Substitutions in a nanobody directed against a polyketide cyclase family protein

The surface covered by the starting nanobody was largely helical and rich in arginine, with one part near the beginning of the target chain and another near its end. The target was a Rhodobacterales protein of the polyketide cyclase/dehydrase and lipid transport family, possibly a single domain of it. None of the binders was made or assayed, and all structures and binding effects are computed predictions.

Target sequence: MEFSTKEDIEAPIAFVWQQVTDFAAFERQALRRGADVSRRDTLTRPGVGSGWDVKFLYRGKERKLSANITNFDPPNTYTIVASSGGIDGNSVVDLVALSRGRTRLTVNIDLTAKSLAARLMLQSLKLAKSSLNRRFVGRVQSMSEDMQERYRRQQAGA

Starting nanobody: QVQLVESGGGLVQAGGSLRLSCAVSGRTNNAYIFGWFRQAPGKEREFVAGIYWDDGRTYVADSAKGRFTISRDNAKNSVYLQMDSLKPEDTALYYCAAEQGFIELSYTNPGAYDYWGQGTQVTVSS

Predicted starting complex, target first:
Amino acid sequence: MEFSTKEDIEAPIAFVWQQVTDFAAFERQALRRGADVSRRDTLTRPGVGSGWDVKFLYRGKERKLSANITNFDPPNTYTIVASSGGIDGNSVVDLVALSRGRTRLTVNIDLTAKSLAARLMLQSLKLAKSSLNRRFVGRVQSMSEDMQERYRRQQAGA
Amino acid sequence: QVQLVESGGGLVQAGGSLRLSCAVSGRTNNAYIFGWFRQAPGKEREFVAGIYWDDGRTYVADSAKGRFTISRDNAKNSVYLQMDSLKPEDTALYYCAAEQGFIELSYTNPGAYDYWGQGTQVTVSS
Repeated sequence: MEFSTKEDIEAPIAFVWQQVTDFAAFERQALRRGADVSRRDTLTRPGVGSGWDVKFLYRGKERKLSANITNFDPPNTYTIVASSGGIDGNSVVDLVALSRGRTRLTVNIDLTAKSLAARLMLQSLKLAKSSLNRRFVGRVQSMSEDMQERYRRQQAGA
Repeated sequence: QVQLVESGGGLVQAGGSLRLSCAVSGRTNNAYIFGWFRQAPGKEREFVAGIYWDDGRTYVADSAKGRFTISRDNAKNSVYLQMDSLKPEDTALYYCAAEQGFIELSYTNPGAYDYWGQGTQVTVSS
């Protein structure tokens, strides 16, 4: 099951890269939403081998997610693989400079099942795919608009 | 930036009705969940009702089920909470909130919501 979207952002690729690799900010957001997030690695900078263990409540049950960066090519792309309850996720974030001040962000997520229970869960998710896709697209669009606004504010303050 | 402004609060007798409104501005897509929360003095903020903007799907807290209805109006860019059969224990400051989590991990958790209004007071007299 695949989700893919792209957004053009009026900001330089280096700025967008800094924003989409701010994993500390993503960790803080997850904590605020009630998740328990811990690092599995001891790396001082993001890269291949960066890893997270996440515990969270979903429909009244504690769920666990494990994630790792498996590809990290600044400022162009990174890949995160994740696993939860026999569902594997592969997430790719790609940046392309369209010009000095414009960047194309592409986000791709692919979900696959590794167990019978996960296949049943994934079939249930497929029934809601159009709703999940609208949320995915809207979230990436809003993140992109927020990045663009942060860049504008930074430039105005300089 | 999403901005939310609540209105429609006031004083009402037990058994009465009120309709709260949440005016939404700065929204650029339909991928938001909107929620009504309430906070009585000395208590934590609690979930009342939520709505997906894109398809209109709703959730209502057990304490409000059958009495409160959440809705949205795309043309007026507004979210509403119709409150019927009001009880003194419904007295609280009511907040409108919005979130864009791509997974609804905890739509009843105030921490999941990124944008908040200032609140509107509802007082139910016995």

Residues are numbered sequentially along each chain, without an antibody numbering scheme. In the starting model, the binder's third complementarity-determining loop (CDR3) met target Arg32 and Arg33 and extended to Arg135, Arg139 and Ser142. CDR1 and CDR2 lay along the target helix running through Arg134 and Glu145. Each trial was made on the running best, initially the starting nanobody.

Trial 1. With G101W and A112Y introduced into CDR3, the predicted affinity of the binder for the target fell. Binder Gly101 had made a backbone hydrogen bond to target Arg135, while Ala112 had packed against target Arg33 and bonded to it through the backbone. The variant could not be placed reliably on the target. Aromatic rings may have crowded these close approaches, although the effects of the two substitutions could not be separated.

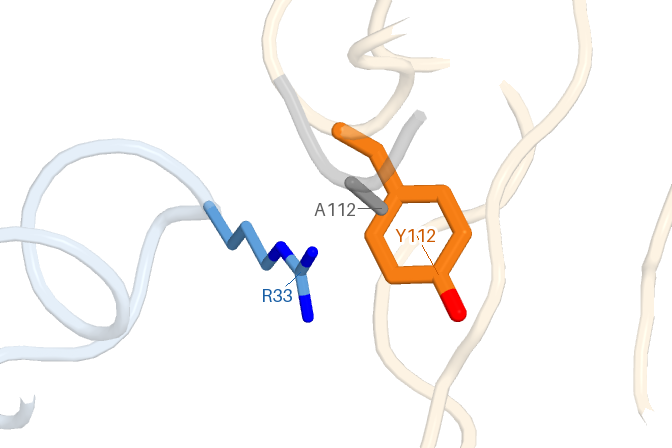
A112Y beside target Arg33, with the old side chain in gray, the new one in orange and target residues in blue. These views use one predicted model apiece and draw its polar contacts as dashes; the text counts only contacts that most of the models share.

Trial 2. For the D114V variant, the computed binding affinity declined. Asp114, in the binder's CDR3, had formed salt bridges with target Arg32 and Arg33. Valine has no charge to offer these arginines, which probably explains why no convincing complex emerged.

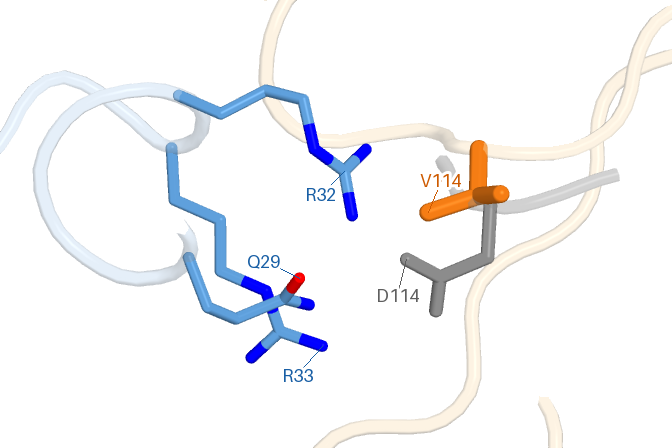
D114V with target Gln29, Arg32 and Arg33.

Trial 3. Scoring of R57H against the target placed it below the running best in predicted binding. Arg57, in the binder's CDR2, had only grazed target Ser131, yet the histidine variant had no dependable binding orientation. So light a contact did not explain the loss.

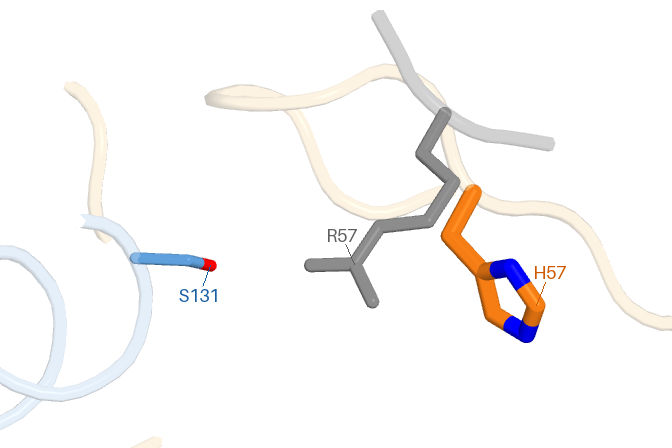
R57H near target Ser131.

Trial 4. Assuming the binder acquired R57Y, the complex was expected to be less stable. Tyrosine put a larger, neutral ring at the same CDR2 position, and the binder's placement was again uncertain. Arginine may have served some purpose beyond its slight contact with target Ser131.

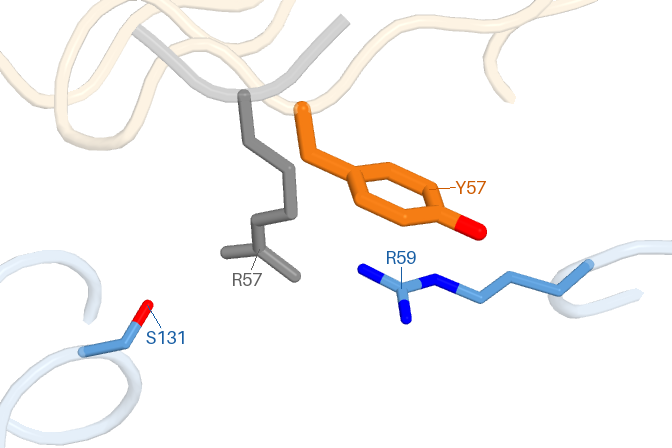
R57Y with target Arg59 and Ser131.

Trial 5. What L105Y did to predicted binding, relative to the running best, was reduce it. Leu105, in the binder's CDR3, had packed against target Phe56, a natural partner for a hydrophobic side chain. Tyrosine is longer, more rigid and polar at its tip, and may have fitted less well, but no trustworthy arrangement was obtained to show this.

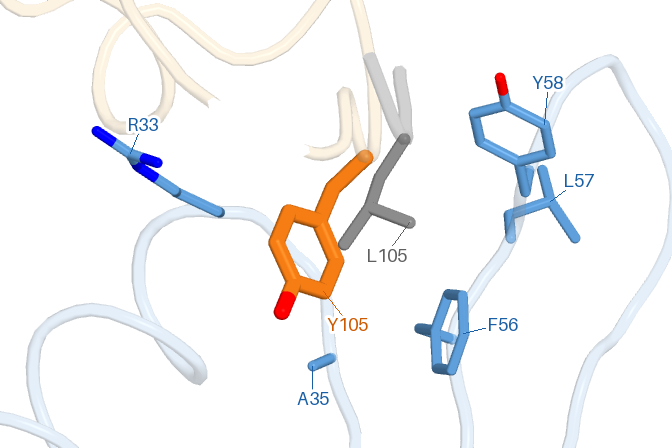
L105Y with target Arg33, Ala35, Phe56, Leu57 and Tyr58.

Trial 6. With G101L introduced, the modelled affinity fell. The binder's position on the target became doubtful, so the fate of the CDR3 backbone bond to target Arg135 was unknown. This substitution stood alone, and it suggested that a large projecting side chain was poorly accommodated at position 101.

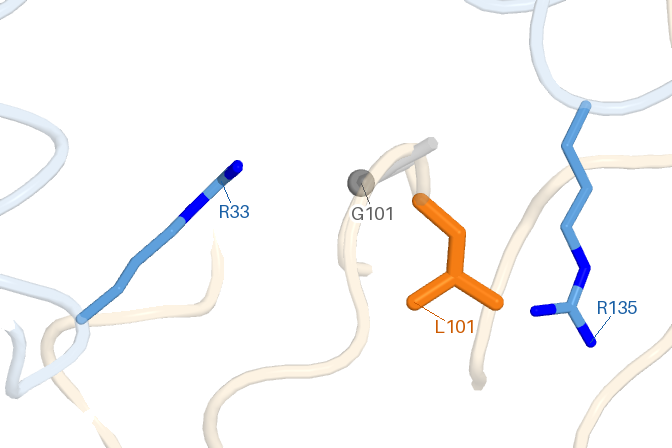
G101L with target Arg33 and Arg135.

Trial 7. For the Y115S variant, the predicted affinity declined. Tyr115, at the end of the binder's CDR3, had only brushed target Asp146, and the variant yielded no well-defined complex. Serine keeps a hydroxyl but lacks the ring and its reach. The ring may have mattered more than the faint contact implied.

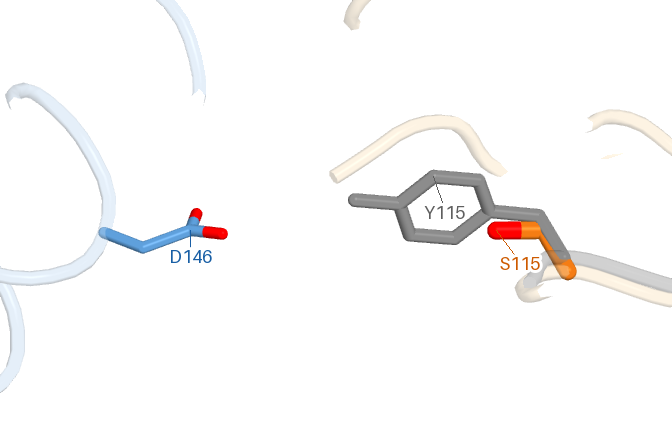
Y115S near target Asp146.

Trial 8. Scoring of D54Y together with R57D, both in CDR2, placed the variant below the running best in computed binding. Binder Asp54 had formed a salt bridge with target Arg134, which tyrosine could not reproduce, and Arg57 had lightly touched target Ser131. No reliable fit was found. Losing the bridge was a plausible cause, but replacing Arg57 had already been unfavorable by itself.

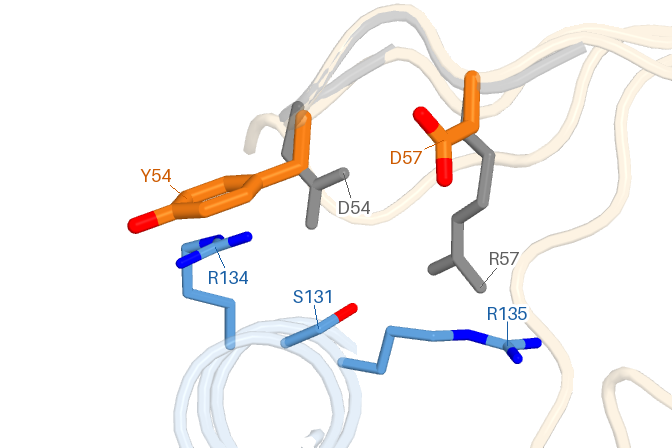
D54Y and R57D, laid onto the earlier design's pose, with target Ser131, Arg134 and Arg135.

Trial 9. Assuming the binder acquired G101P, the complex was predicted to be more stable. The glycine's backbone bond to target Arg135 gave way to light proline contacts with Arg135 and Arg139. Elsewhere, binder Phe102 packed against target Phe3 and binder Tyr115 hydrogen-bonded to target Asp146, although binder Arg57 came close to the similarly charged target Arg135. Proline is compact and restricts the backbone, so it may have held CDR3 in a useful shape without the bulk of leucine or tryptophan. This variant became the running best.

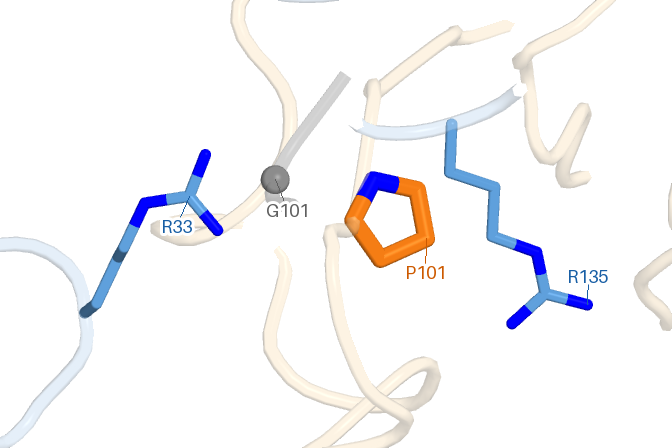
G101P with target Arg33 and Arg135.

Trial 10. The effect of D54E in CDR2 and F102I in CDR3 was to improve predicted binding over the running best. Binder Asp54 had by then kept only a slight contact with target Arg135, whereas Glu54 formed a salt bridge with Arg134, plausibly through its extra length. Binder Phe102 had packed against target Phe3, Leu132 and Phe136; Ile102 instead lay against Arg135 and made a backbone hydrogen bond to it. In CDR1, Thr28 left target Glu145 for Gly138, Gln141 and Ser142, and Asn29 lost its bond to Gly138. Neither substitution could be credited alone, and both were carried forward.

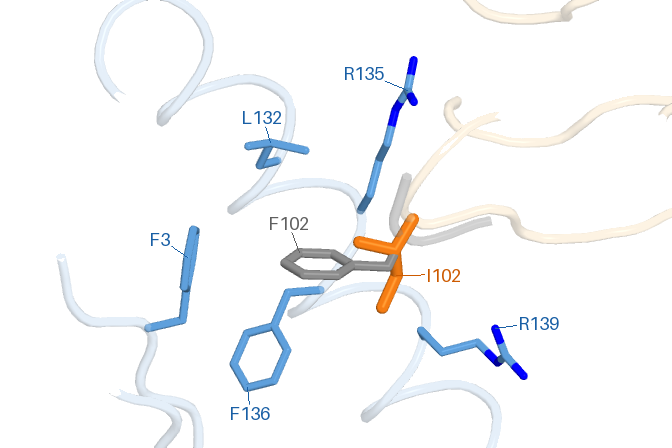
F102I with target Phe3, Leu132, Arg135, Phe136 and Arg139.

Trial 11. With Y115I introduced, the computed affinity fell sharply. Binder Tyr115 had hydrogen-bonded to target Asp146, but isoleucine, shorter and nonpolar, kept no steady contact with the target. Binder Asn29 also displaced Thr28 as the partner of target Gly138 and Ser142. The result suggested that the acidic Asp146 favored a donor able to reach it.

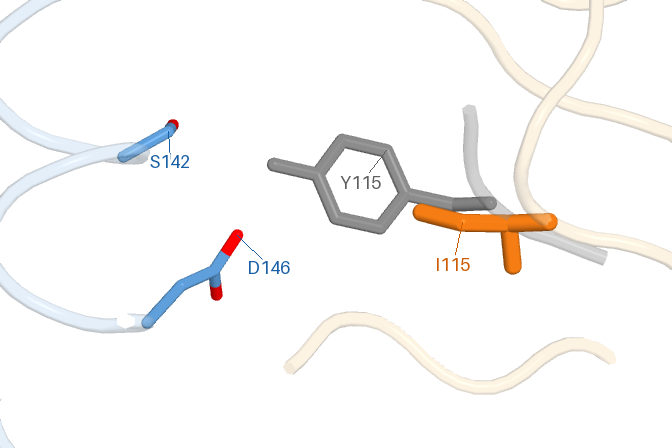
Y115I with target Ser142 and Asp146.

Trial 12. For the variant carrying G111M and D114I in CDR3, the predicted affinity declined steeply. Binder Gly111 had just touched target Arg32 and Arg33, while Asp114 had formed salt bridges with both and a hydrogen bond to Gln29. No credible complex remained. Removal of the charge was a likely contributor, as with D114V, though methionine may also have crowded the site.

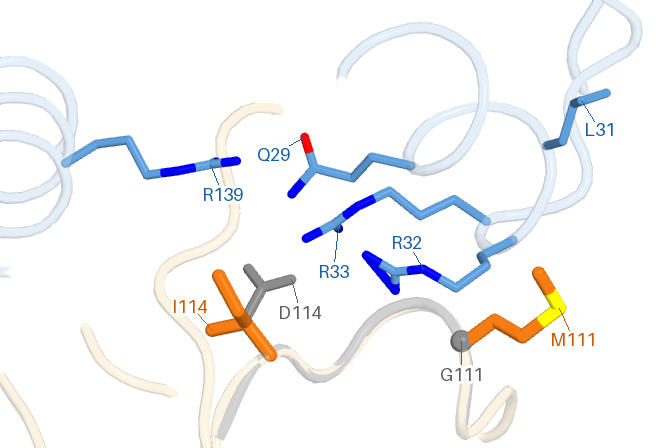
D114I and G111M, laid onto the earlier design's pose, with target Gln29, Leu31, Arg32, Arg33 and Arg139.

Trial 13. Scoring of Y52W against the target placed it above the running best in predicted binding. Tyr52, in the binder's CDR2, no longer had a steady target contact, and the larger tryptophan just reached target Arg135. Binder Asn29 engaged target Gly138 and Gln141, while Thr28 released these residues and Ser142. An indole ring can interact favorably with arginine, but this contact was too light to explain the gain with certainty. The substitution was retained.

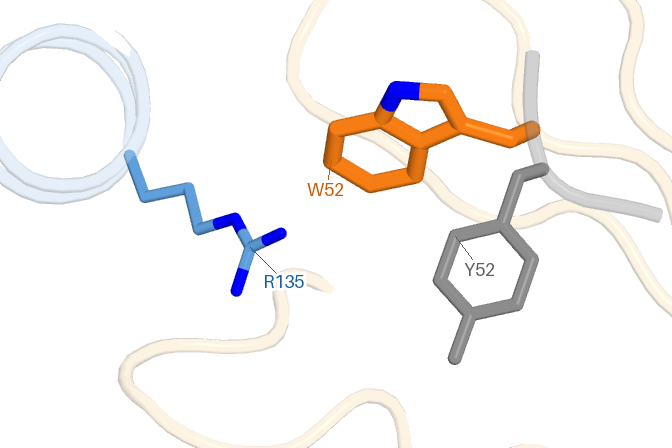
Y52W beside target Arg135.

Trial 14. Assuming the binder acquired Y115Q, the modelled complex was less stable. Binder Tyr115 had both packed against and hydrogen-bonded to target Asp146, whereas glutamine made no lasting target contact. Binder Gln1 lost its bond to target Arg153, Leu105 replaced Glu104 against target Tyr58, and Thr28 gained a bond to target Glu145. Since serine and glutamine can both donate hydrogen bonds, tyrosine's advantage probably lay also in its reach and rigid ring.

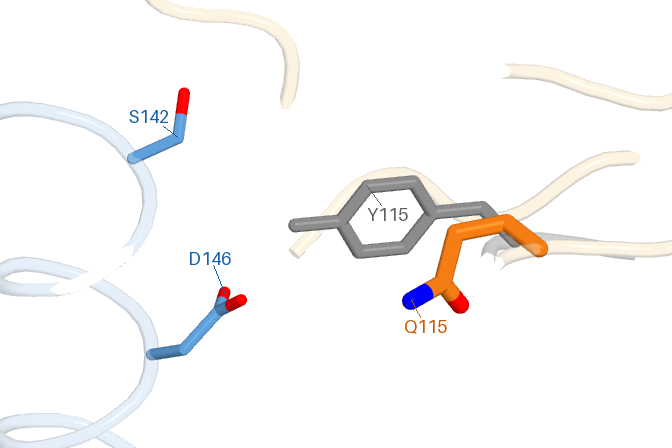
Y115Q with target Ser142 and Asp146.

Trial 15. What E99D did to computed binding, relative to the running best, was reduce it. Aspartate preserved the salt bridge from this CDR3 position to target Arg33. However, binder Glu104 and Tyr115 lost their packing against target Tyr58 and Asp146, respectively, while Thr28 gained a bond to target Glu145. The shorter acid may have kept its bridge at the cost of shifting the loop.

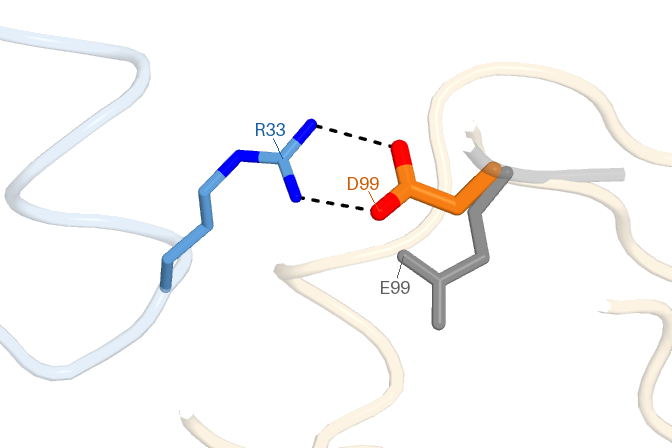
E99D with target Arg33.

The best design overall was that of trial 13, carrying Y52W, D54E, G101P and F102I. Its predicted binding was far better than that of the starting nanobody, although confidence in the modelled interface was only moderate.

Final nanobody: QVQLVESGGGLVQAGGSLRLSCAVSGRTNNAYIFGWFRQAPGKEREFVAGIWWEDGRTYVADSAKGRFTISRDNAKNSVYLQMDSLKPEDTALYYCAAEQPIIELSYTNPGAYDYWGQGTQVTVSS

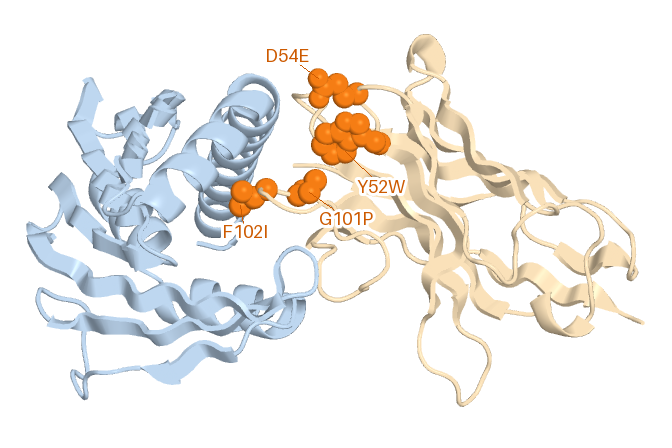
The final complex, with the target in pale blue, the binder in pale orange and side chains that differ from the start as orange spheres.

For this target, the predictions favored acidic binder residues facing the exposed arginines: Asp114 against target Arg32 and Arg33, Glu99 against Arg33, and Glu54 against Arg134. They favored tyrosine at binder position 115 to reach target Asp146, proline at 101 and tryptophan at 52. Binder Ile102, tried only alongside Glu54, supplied packing against target Arg139 and a backbone bond to Arg135. Polar binder residues Asn29, Tyr32 and Gln100 contacted the target helix from Gly138 to Ser142, but were never varied.

The predictions disfavored removing the charge at binder position 114, shortening the acid at 99, placing bulky side chains at 101, putting tyrosine at 105 and giving up the tyrosine at 115. They also favored keeping binder Arg57, for reasons its contacts did not reveal. Small residues at 111 and 112, where the binder's backbone met target Arg32 and Arg33, remained the cautious choice, since larger ones had been tried only in combination with other substitutions.